# Tuning a minibinder against a DUF3052 protein

The target was a DUF3052 domain-containing protein from the Terrabacteria group: MDASVIKKLQFKSGTKAAVLNAPPGYVDESIPVSESLTGAAGQSLDFVQVFVRNAGDLARVIPEVQKALKHDGLLWISYPKGSSKVKTDLNRDILWKEMEQYHLLGVSLVSIDETWSAMRFRPADKVGSSP

The starting design was an 80-residue helical minibinder: DEAERARRRFLRIFAKLNEEEQEEYFETYSLGFRNEGRRLGPEARRRYEEAYQRLKEAAGLPLRERAERLFRIRRAALRQ

Modelled complex:
């Protein structure tokens, strides 16, 4: 995760953070993040970024993220761009819709690199009056 | 009106951005549009989702043209 990406994701010094399922080289030792949710009891994390390759990945991981991340903590879901070689059943619109079942609404979209985009999600009660 | 103020603000910011930032800004604004329908209630949600689908028909157009279409569609949805 380089300096431009850190800024885009609103990652700040002192953040209790986890980055899950990242591609090789994304997490380096200069950035203090966990690569698992182990030890993140009681919604203690400020920041979670999860790389997913399909809708099945969401169902497997999002419930565990919701247990680990503070309510309205920074949540980024990274998914393959349509221009990438990664086979996926996700795109911007499908991801946005799939996350509704977890009462999470997509609010920002950024590019991570040529392969990956990331969408920030917030609890629906922080975005709209009626989900 | 507020729709026109939002359009002018968007285009002013958009004009200062590089191509990657413009795409990110457009996509982020599109999410906000979609979420706006949800905030306004079930009937507005249906109306805004239909309008959002019409916006997707613009896929492949130049980014500035897609942005202009977004605001025409948003304005039409707000007037109902």
């Amino acid at each position: 995760m380089d300096a431009s990406v850190i800024k885009k994701l609103q990652f700040k010094s002192g953040t209790k953070a986890a980055v899950l399922n990242a591609p090789p080289g994304y997490v380096d030792e200069s950035i203090p993040v966990s690569e698992s949710l182990t030890g993140a009891a009681g919604q203690s994390l400020d920041f979670v970024q999860v790389f997913v390759r399909n809708a099945g990945d969401l169902a497997r991981v999002i419930p565990e993220v919701q247990k680990a991340l503070k309510h309205d903590g920074l949540l980024w879901i990274s998914y393959p761009k349509g221009s990438s070689k990664v086979k996926t059943d996700l795109n911007r619109d499908i991801l946005w819709k799939e996350m509704e079942q977890y009462h999470l609404l997509g609010v920002s979209l950024v590019s991570i690199d040529e392969t990956w985009s990331a969408m920030r999600f917030r609890p629906a009660d922080k975005v709209g009056s009626s989900p | 009106d507020e729709a026109e103020r939002a359009r002018r603000r968007f285009l002013r910011i958009f004009a200062k951005l590089n191509e990657e930032e413009q795409e990110e800004y457009f996509e982020t604004y599109s999410l906000g549009f979609r979420n706006e329908g949800r905030r306004l209630g079930p009937e507005a949600r249906r109306r805004y989702e239909e309008a959002y689908q019409r916006l997707k028909e613009a896929a492949g157009l130049p980014l500035r043209e897609r942005a202009e279409r977004l605001f025409r569609i948003r304005r039409a949805a707000l007037r109902q």

The target's site combined a strand, running from Leu105 to Ser111, with a helix bearing Arg92, Asp93, Trp96 and Glu100. The binder laid its second helix across both, with support from its third. All structures and changes in binding described here came from computation, and none was checked by experiment. Each candidate was made from, and compared with, the best design so far, called the reference.

## The charged contacts

The first candidate was E27K+E49R. Binder Glu27 had formed a salt bridge with target Arg92 and rested against Leu109, while binder Glu49 only grazed target Trp96. The predicted effect was strongly negative, and no reliable binding pose emerged. Placing a positive lysine opposite Arg92 probably turned attraction into repulsion, although the two mutations were not separated.

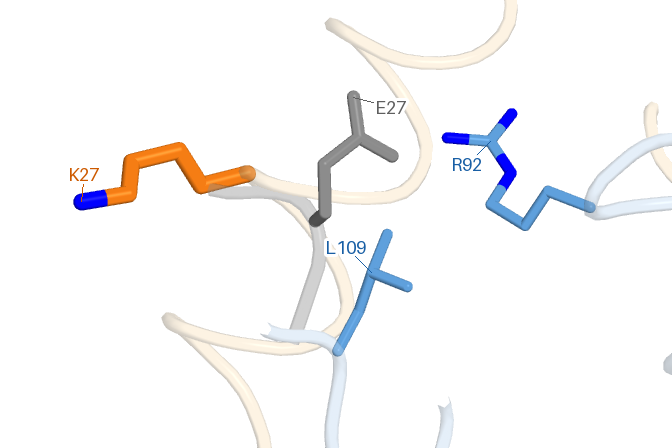
E27K beside target Arg92 and Leu109, with the old side chain in gray, the new one in orange and target residues in blue. Each close-up shows one of several predicted models, with close polar atoms joined by dashes; some don't hold up in repeat predictions, and the text doesn't count them.

E20G+R34P+K56R changed binder residues that paired with target Lys8 (Glu20) and Asp93 (Arg34 and Lys56). Arg34 also leaned on target Trp96. This candidate scored far below the reference and could not be placed with confidence. Arginine preserved the charge at position 56, so likelier causes were the other lost charges and the tendency of glycine and proline to destabilize a helix.

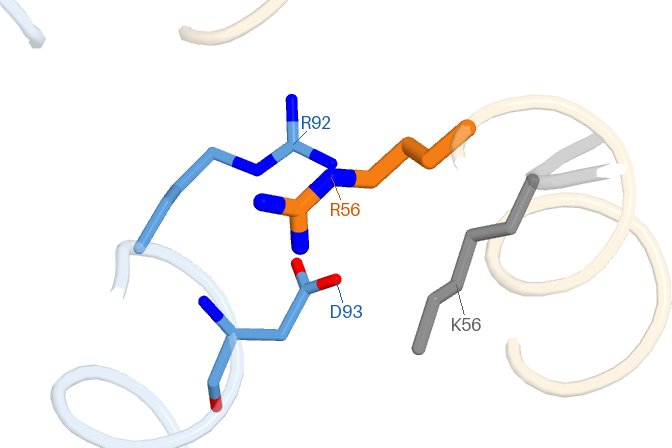
K56R near target Arg92 and Asp93, overlaid on the reference pose.

## The center of the site

L31Q altered only binder Leu31, which nestled among target Trp96, Gly106, Val107, Ser108 and Met119. Predicted affinity decreased sharply, leaving the pose uncertain. Glutamine is close to leucine in size, which suggests that the trouble lay in burying a polar amide in largely nonpolar surroundings.

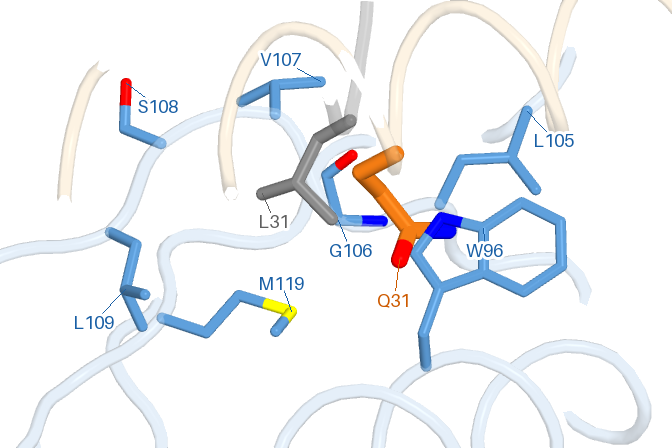
L31Q overlaid on the reference pose, among target Trp96, Leu105 to Leu109 and Met119.

L31Y+R34Y+N35Y put tyrosines in place of that leucine, the nearby Arg34 and binder Asn35. The asparagine had hydrogen-bonded to target Trp96 and the Gly106 backbone while touching Leu105 and Val127. The combination was predicted to be severely damaging. There was no trustworthy pose to inspect, but three bulky rings may have overcrowded a closely fitted surface.

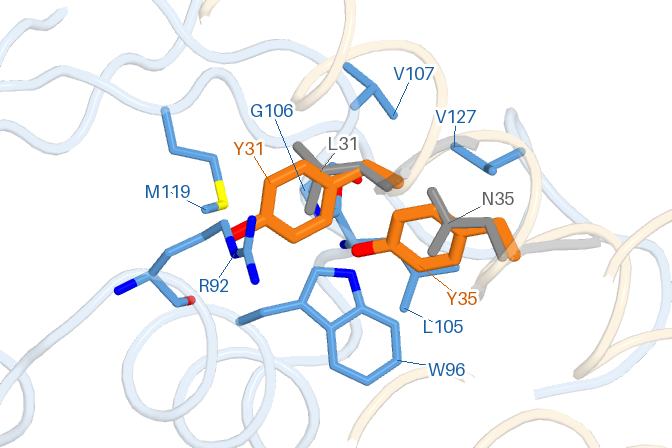
L31Y and N35Y overlaid on the reference pose, near target Trp96, Leu105, Gly106 and Met119.

In T28Y+R38G+E49Q, the affected binder residues were Thr28, which touched target Ser108 and hydrogen-bonded to the Leu109 backbone; Arg38, which paired with target Glu100 and lay against Trp96 and Leu105; and the peripheral Glu49. The candidate came out far behind in the prediction, with its placement unresolved. Tyrosine may have been too large beside the strand, and glycine could supply none of the arginine's side-chain contacts.

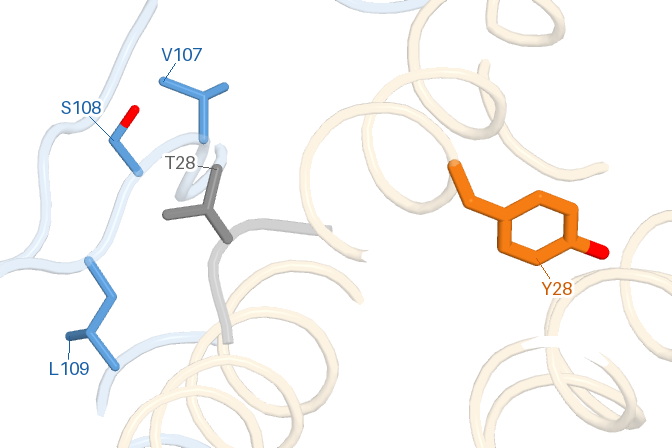
T28Y overlaid on the reference pose, beside target Val107, Ser108 and Leu109.

## Along the binder's second helix

G32A added a methyl group at binder Gly32, which had no consistent contact with the target. Predicted affinity increased, and this candidate became the reference. Ala32 now met target Pro131. That small nonpolar contact probably helped, as may alanine's greater preference for helices.

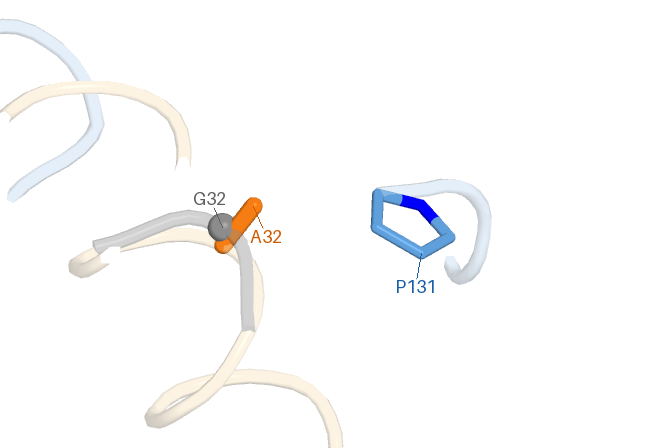
G32A next to target Pro131.

R34K+R38T+R39K replaced three binder arginines. Arg34 contacted target Asp93 and Trp96 while sitting near the similarly charged Arg92, Arg38 engaged target Glu100 and Leu105, and Arg39 reached target Gly128 and Ser129. The result scored far below the reference. Lys34 kept the Asp93 and Trp96 contacts and Lys39 hydrogen-bonded to the target's Val127 backbone, but Thr38 hardly reached Trp96 or Glu100. Binder Tyr52 also stopped resting on Asp93. Losing the long, charged side chain at position 38 was a plausible cause, though it was not tested alone.

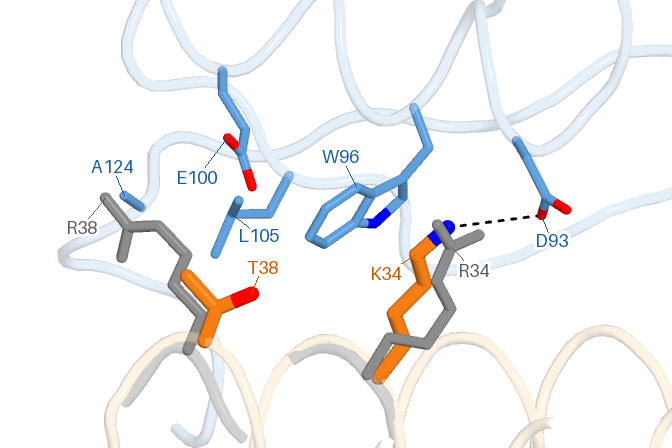
R34K and R38T with target Asp93, Trp96, Glu100, Leu105 and Ala124.

Next came E20Y+E24N+N35Y. Both binder glutamates formed salt bridges with target Lys8, and Glu24 also met target Val110 and the Ser111 backbone. Binder Asn35 still hydrogen-bonded to target Gly106. The predicted effect was large and negative, with no dependable pose. Removing the lysine's acidic partners and crowding the strand with tyrosine could each have contributed.

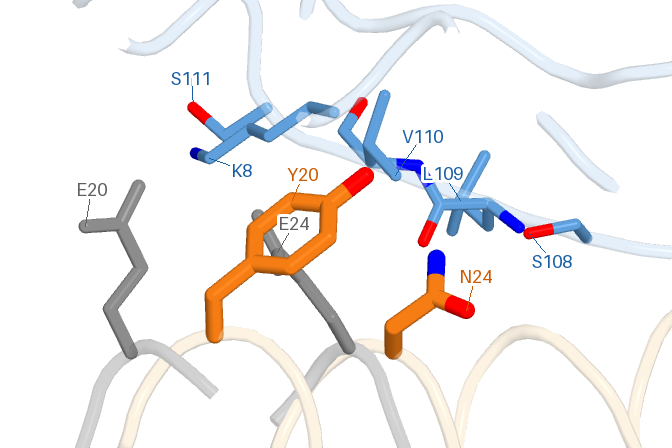
E24N and E20Y overlaid on the reference pose, near target Lys8 and Ser108 to Ser111.

T28M+L31Q+R34A changed the binder's threonine beside target Ser108, its central leucine and its arginine over target Asp93 and Trp96. Predicted affinity fell steeply, and the modelled complex was again unreliable. L31Q had done similar harm alone, so this result said little about its two companions.

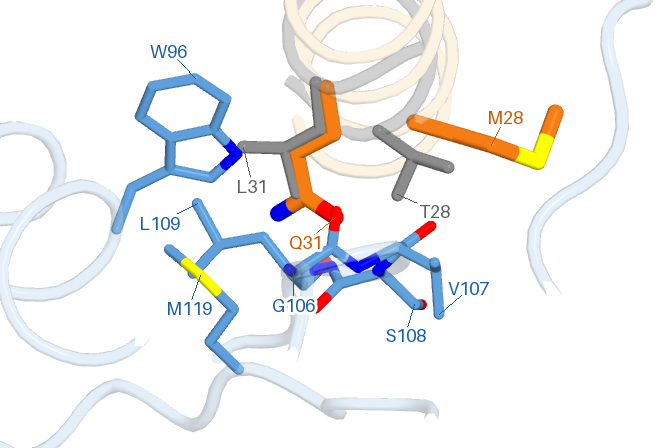
L31Q and T28M overlaid on the reference pose, with target Trp96, Gly106 to Leu109 and Met119.

## Around the target's Arg92

R34M+R75E paired another replacement of binder Arg34, the neighbor of target Arg92, Asp93 and Trp96, with a charge reversal at binder Arg75, which had no steady partner on the target. It was predicted to be advantageous, and both mutations joined G32A in the reference.

Met34 stayed against Trp96 but gave up the Asp93 salt bridge, and binder Tyr52 lost its hydrogen bond to that aspartate. In exchange, binder Ser30 and Leu31 gained contacts with Arg92, and binder Arg45 with Trp96. Methionine may have relieved repulsion from Arg92 while still covering the tryptophan. Glu75 made no lasting contact, but a contribution from it could not be excluded.

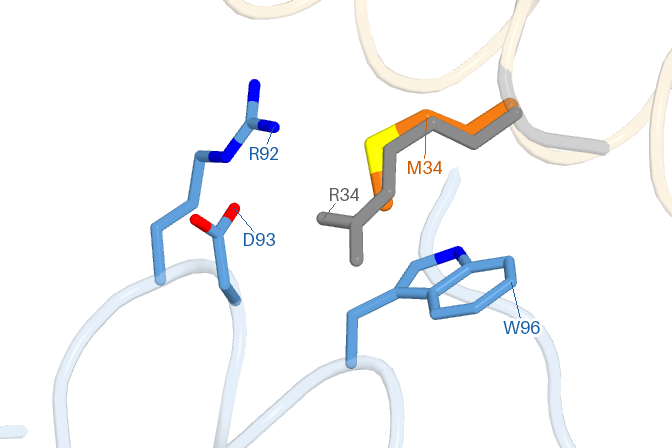
R34M beside target Arg92, Asp93 and Trp96.

E27W+R64E replaced binder Glu27, the partner of target Arg92 and Leu109, along with binder Arg64, which lay outside the interface. It scored below the reference. Trp27 touched the same target residues but could not form the salt bridge, a likely cost. Binder Ser30 and Leu31 also let go of Arg92, and binder Asn35 lost its hydrogen bond to target Trp96. New contacts with target Asp93 apparently did not compensate.

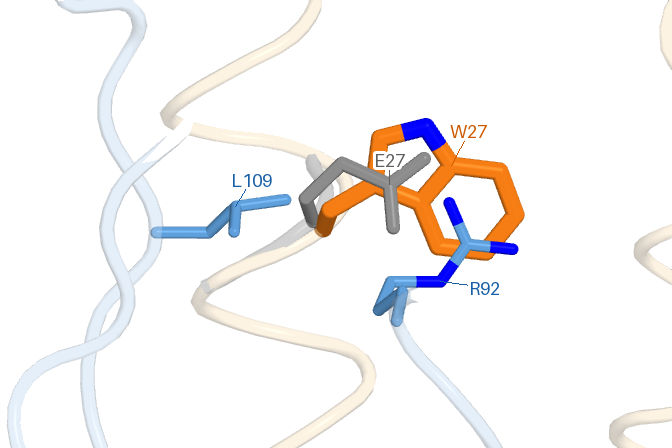
E27W with target Arg92 and Leu109.

E27W+Y29F combined that tryptophan with a mutation at binder Tyr29, which had no stable target contact. This pair came out behind in the prediction. Phe29 reached target Pro131, but Arg92 lost its salt bridge and contacts with binder Ser30, Leu31 and Tyr52, which probably mattered more.

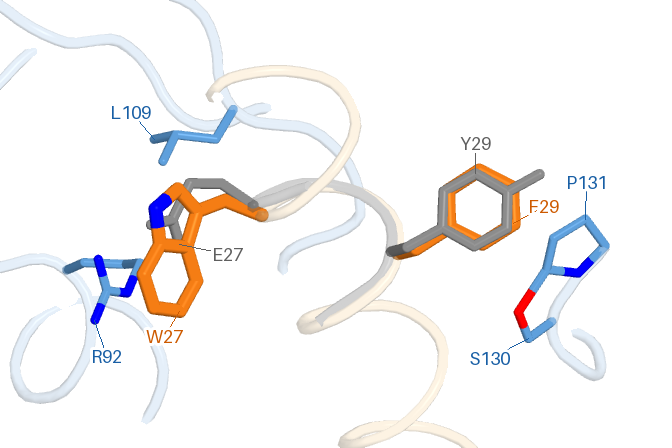
E27W and Y29F with target Arg92, Leu109, Ser130 and Pro131.

In E27W+E43A+R66L, the tryptophan was accompanied by mutations at binder Glu43 and Arg66, neither of which engaged the target. The set was predicted to be tolerated, scoring about level with the reference, which was retained. The losses around Arg92 recurred, while binder Tyr52 hydrogen-bonded to target Asp93 and binder Arg74 reached target Pro131. These gains may have offset the losses.

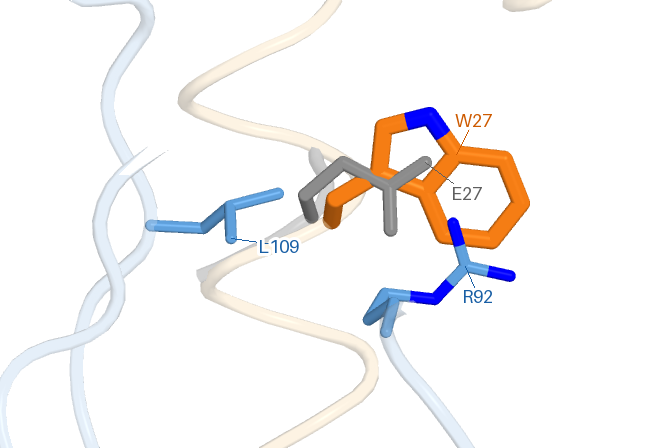
E27W, from the triple mutant, beside target Arg92 and Leu109.

## The rim and the outer surface

A67G removed a methyl group from binder Ala67, a fourth-helix residue with no regular target contact. The predicted effect was negative. Gly67 made no contact either, so the interface offered no explanation, though glycine may have loosened the helix.

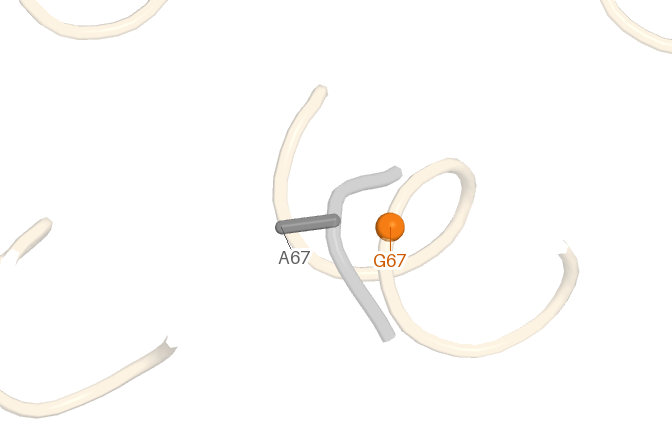
A67G, with no target residue close enough to be drawn.

E27W was then tested alone, isolating the binder glutamate that faced target Arg92 and Leu109. Predicted affinity decreased. Trp27 lay against both, but the salt bridge, the Ser30 and Leu31 contacts with Arg92, and the Asn35 hydrogen bond to Trp96 all disappeared. A large ring seemed a poor substitute for a complementary charge, having broken even only alongside E43A+R66L.

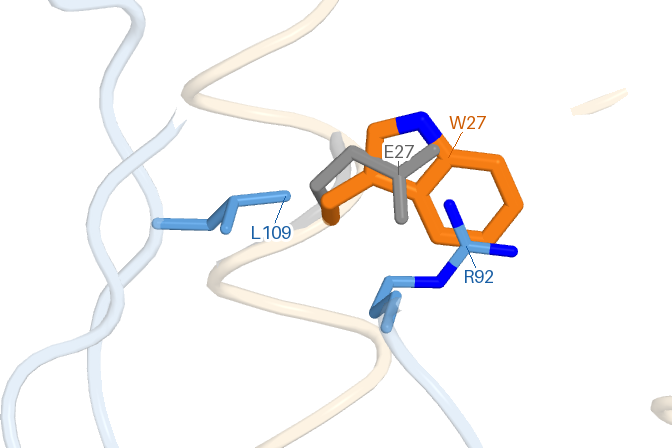
The single mutation E27W near target Arg92 and Leu109.

E27W+Y29F+R64E replaced the same glutamate together with binder Tyr29 and Arg64, both lacking steady target partners. It scored below the reference. Phe29 again met target Pro131, but the contacts lost with E27W alone were lost here too, pointing to the tryptophan as the main burden.

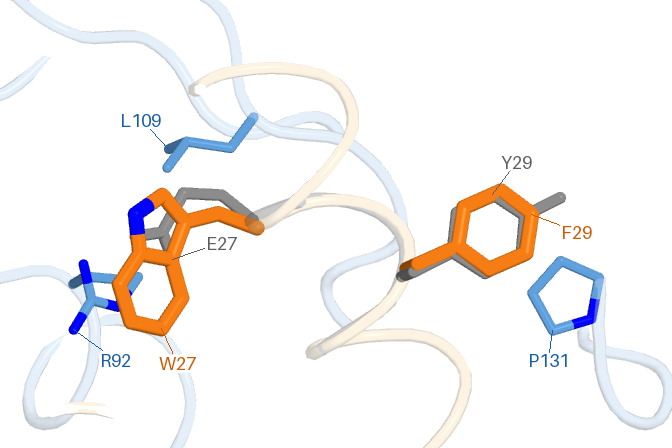
E27W and Y29F near target Arg92, Leu109 and Pro131.

E43A by itself trimmed binder Glu43, a third-helix residue outside the interface. The predicted effect was neutral, and the reference stood. Ala43 did not engage the target either, consistent with this side chain mattering little.

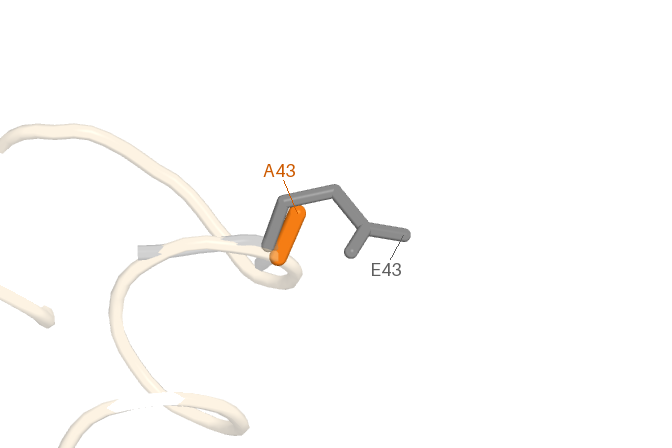
E43A, with no target residue near enough to show.

A6L+Y29F+E43A changed binder Ala6, in the first helix, along with Tyr29 and Glu43. None of them had held a target contact. The candidate came out ahead in the prediction and became the reference. Phe29 settled against target Pro131, this time with Glu27 intact, while Leu6 and Ala43 stayed off the target. The added nonpolar contact was a plausible reason, but neither Y29F nor A6L was tested alone.

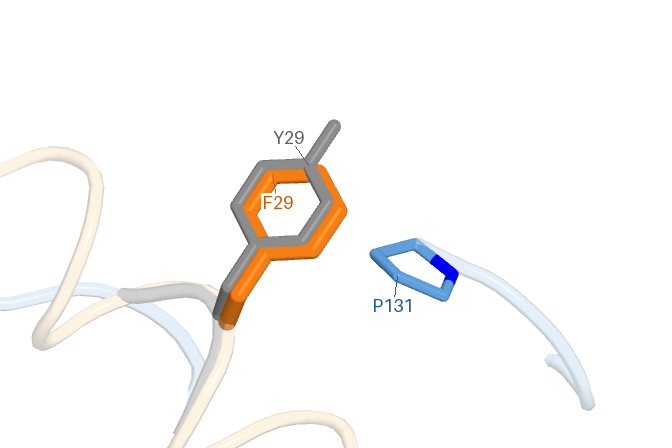
Y29F beside target Pro131.

## What this target wants from a binder

The best design carried A6L+Y29F+G32A+R34M+E43A+R75E and scored far above the start, with a confidently predicted interface.

Its sequence was: DEAERLRRRFLRIFAKLNEEEQEEYFETFSLAFMNEGRRLGPAARRRYEEAYQRLKEAAGLPLRERAERLFRIREAALRQ

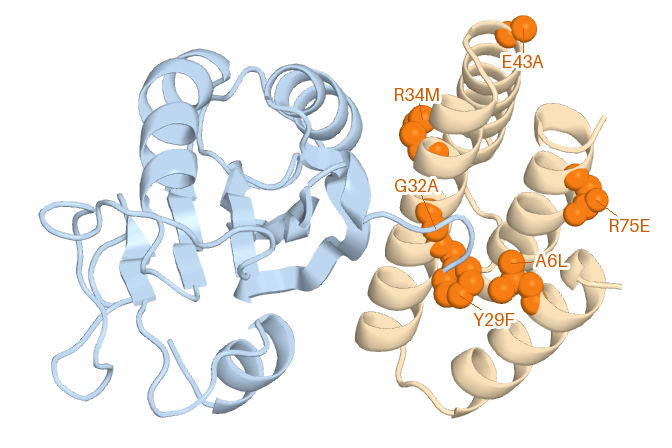
The final complex, with the target in pale blue, the binder in pale orange and side chains that differ from the start as orange spheres.

The predictions favored a helix with a nonpolar center and matched charges around it. Binder Leu31 fitted against the target's strand and Met119, flanked by compact polar residues at Thr28 and Asn35. Binder Glu20 and Glu24 faced target Lys8, and binder Glu27 faced target Arg92. On the acidic side, target Glu100 paired with binder Arg38 and Arg45, and target Asp93 with binder Lys56. Support for most of these came from modelled contacts or combined mutations.

The preferred designs also placed uncharged methionine at binder position 34, over target Trp96, and nonpolar residues at 29 and 32, against target Pro131. Of these, only Ala32 showed a predicted benefit in isolation. The predictions argued against glutamine at 31, giving up the acid at 27 and glycine at 67. Less directly, they also discouraged shortening Arg38, crowding positions 28, 31 or 35 with aromatic rings, and putting proline into the binding helix.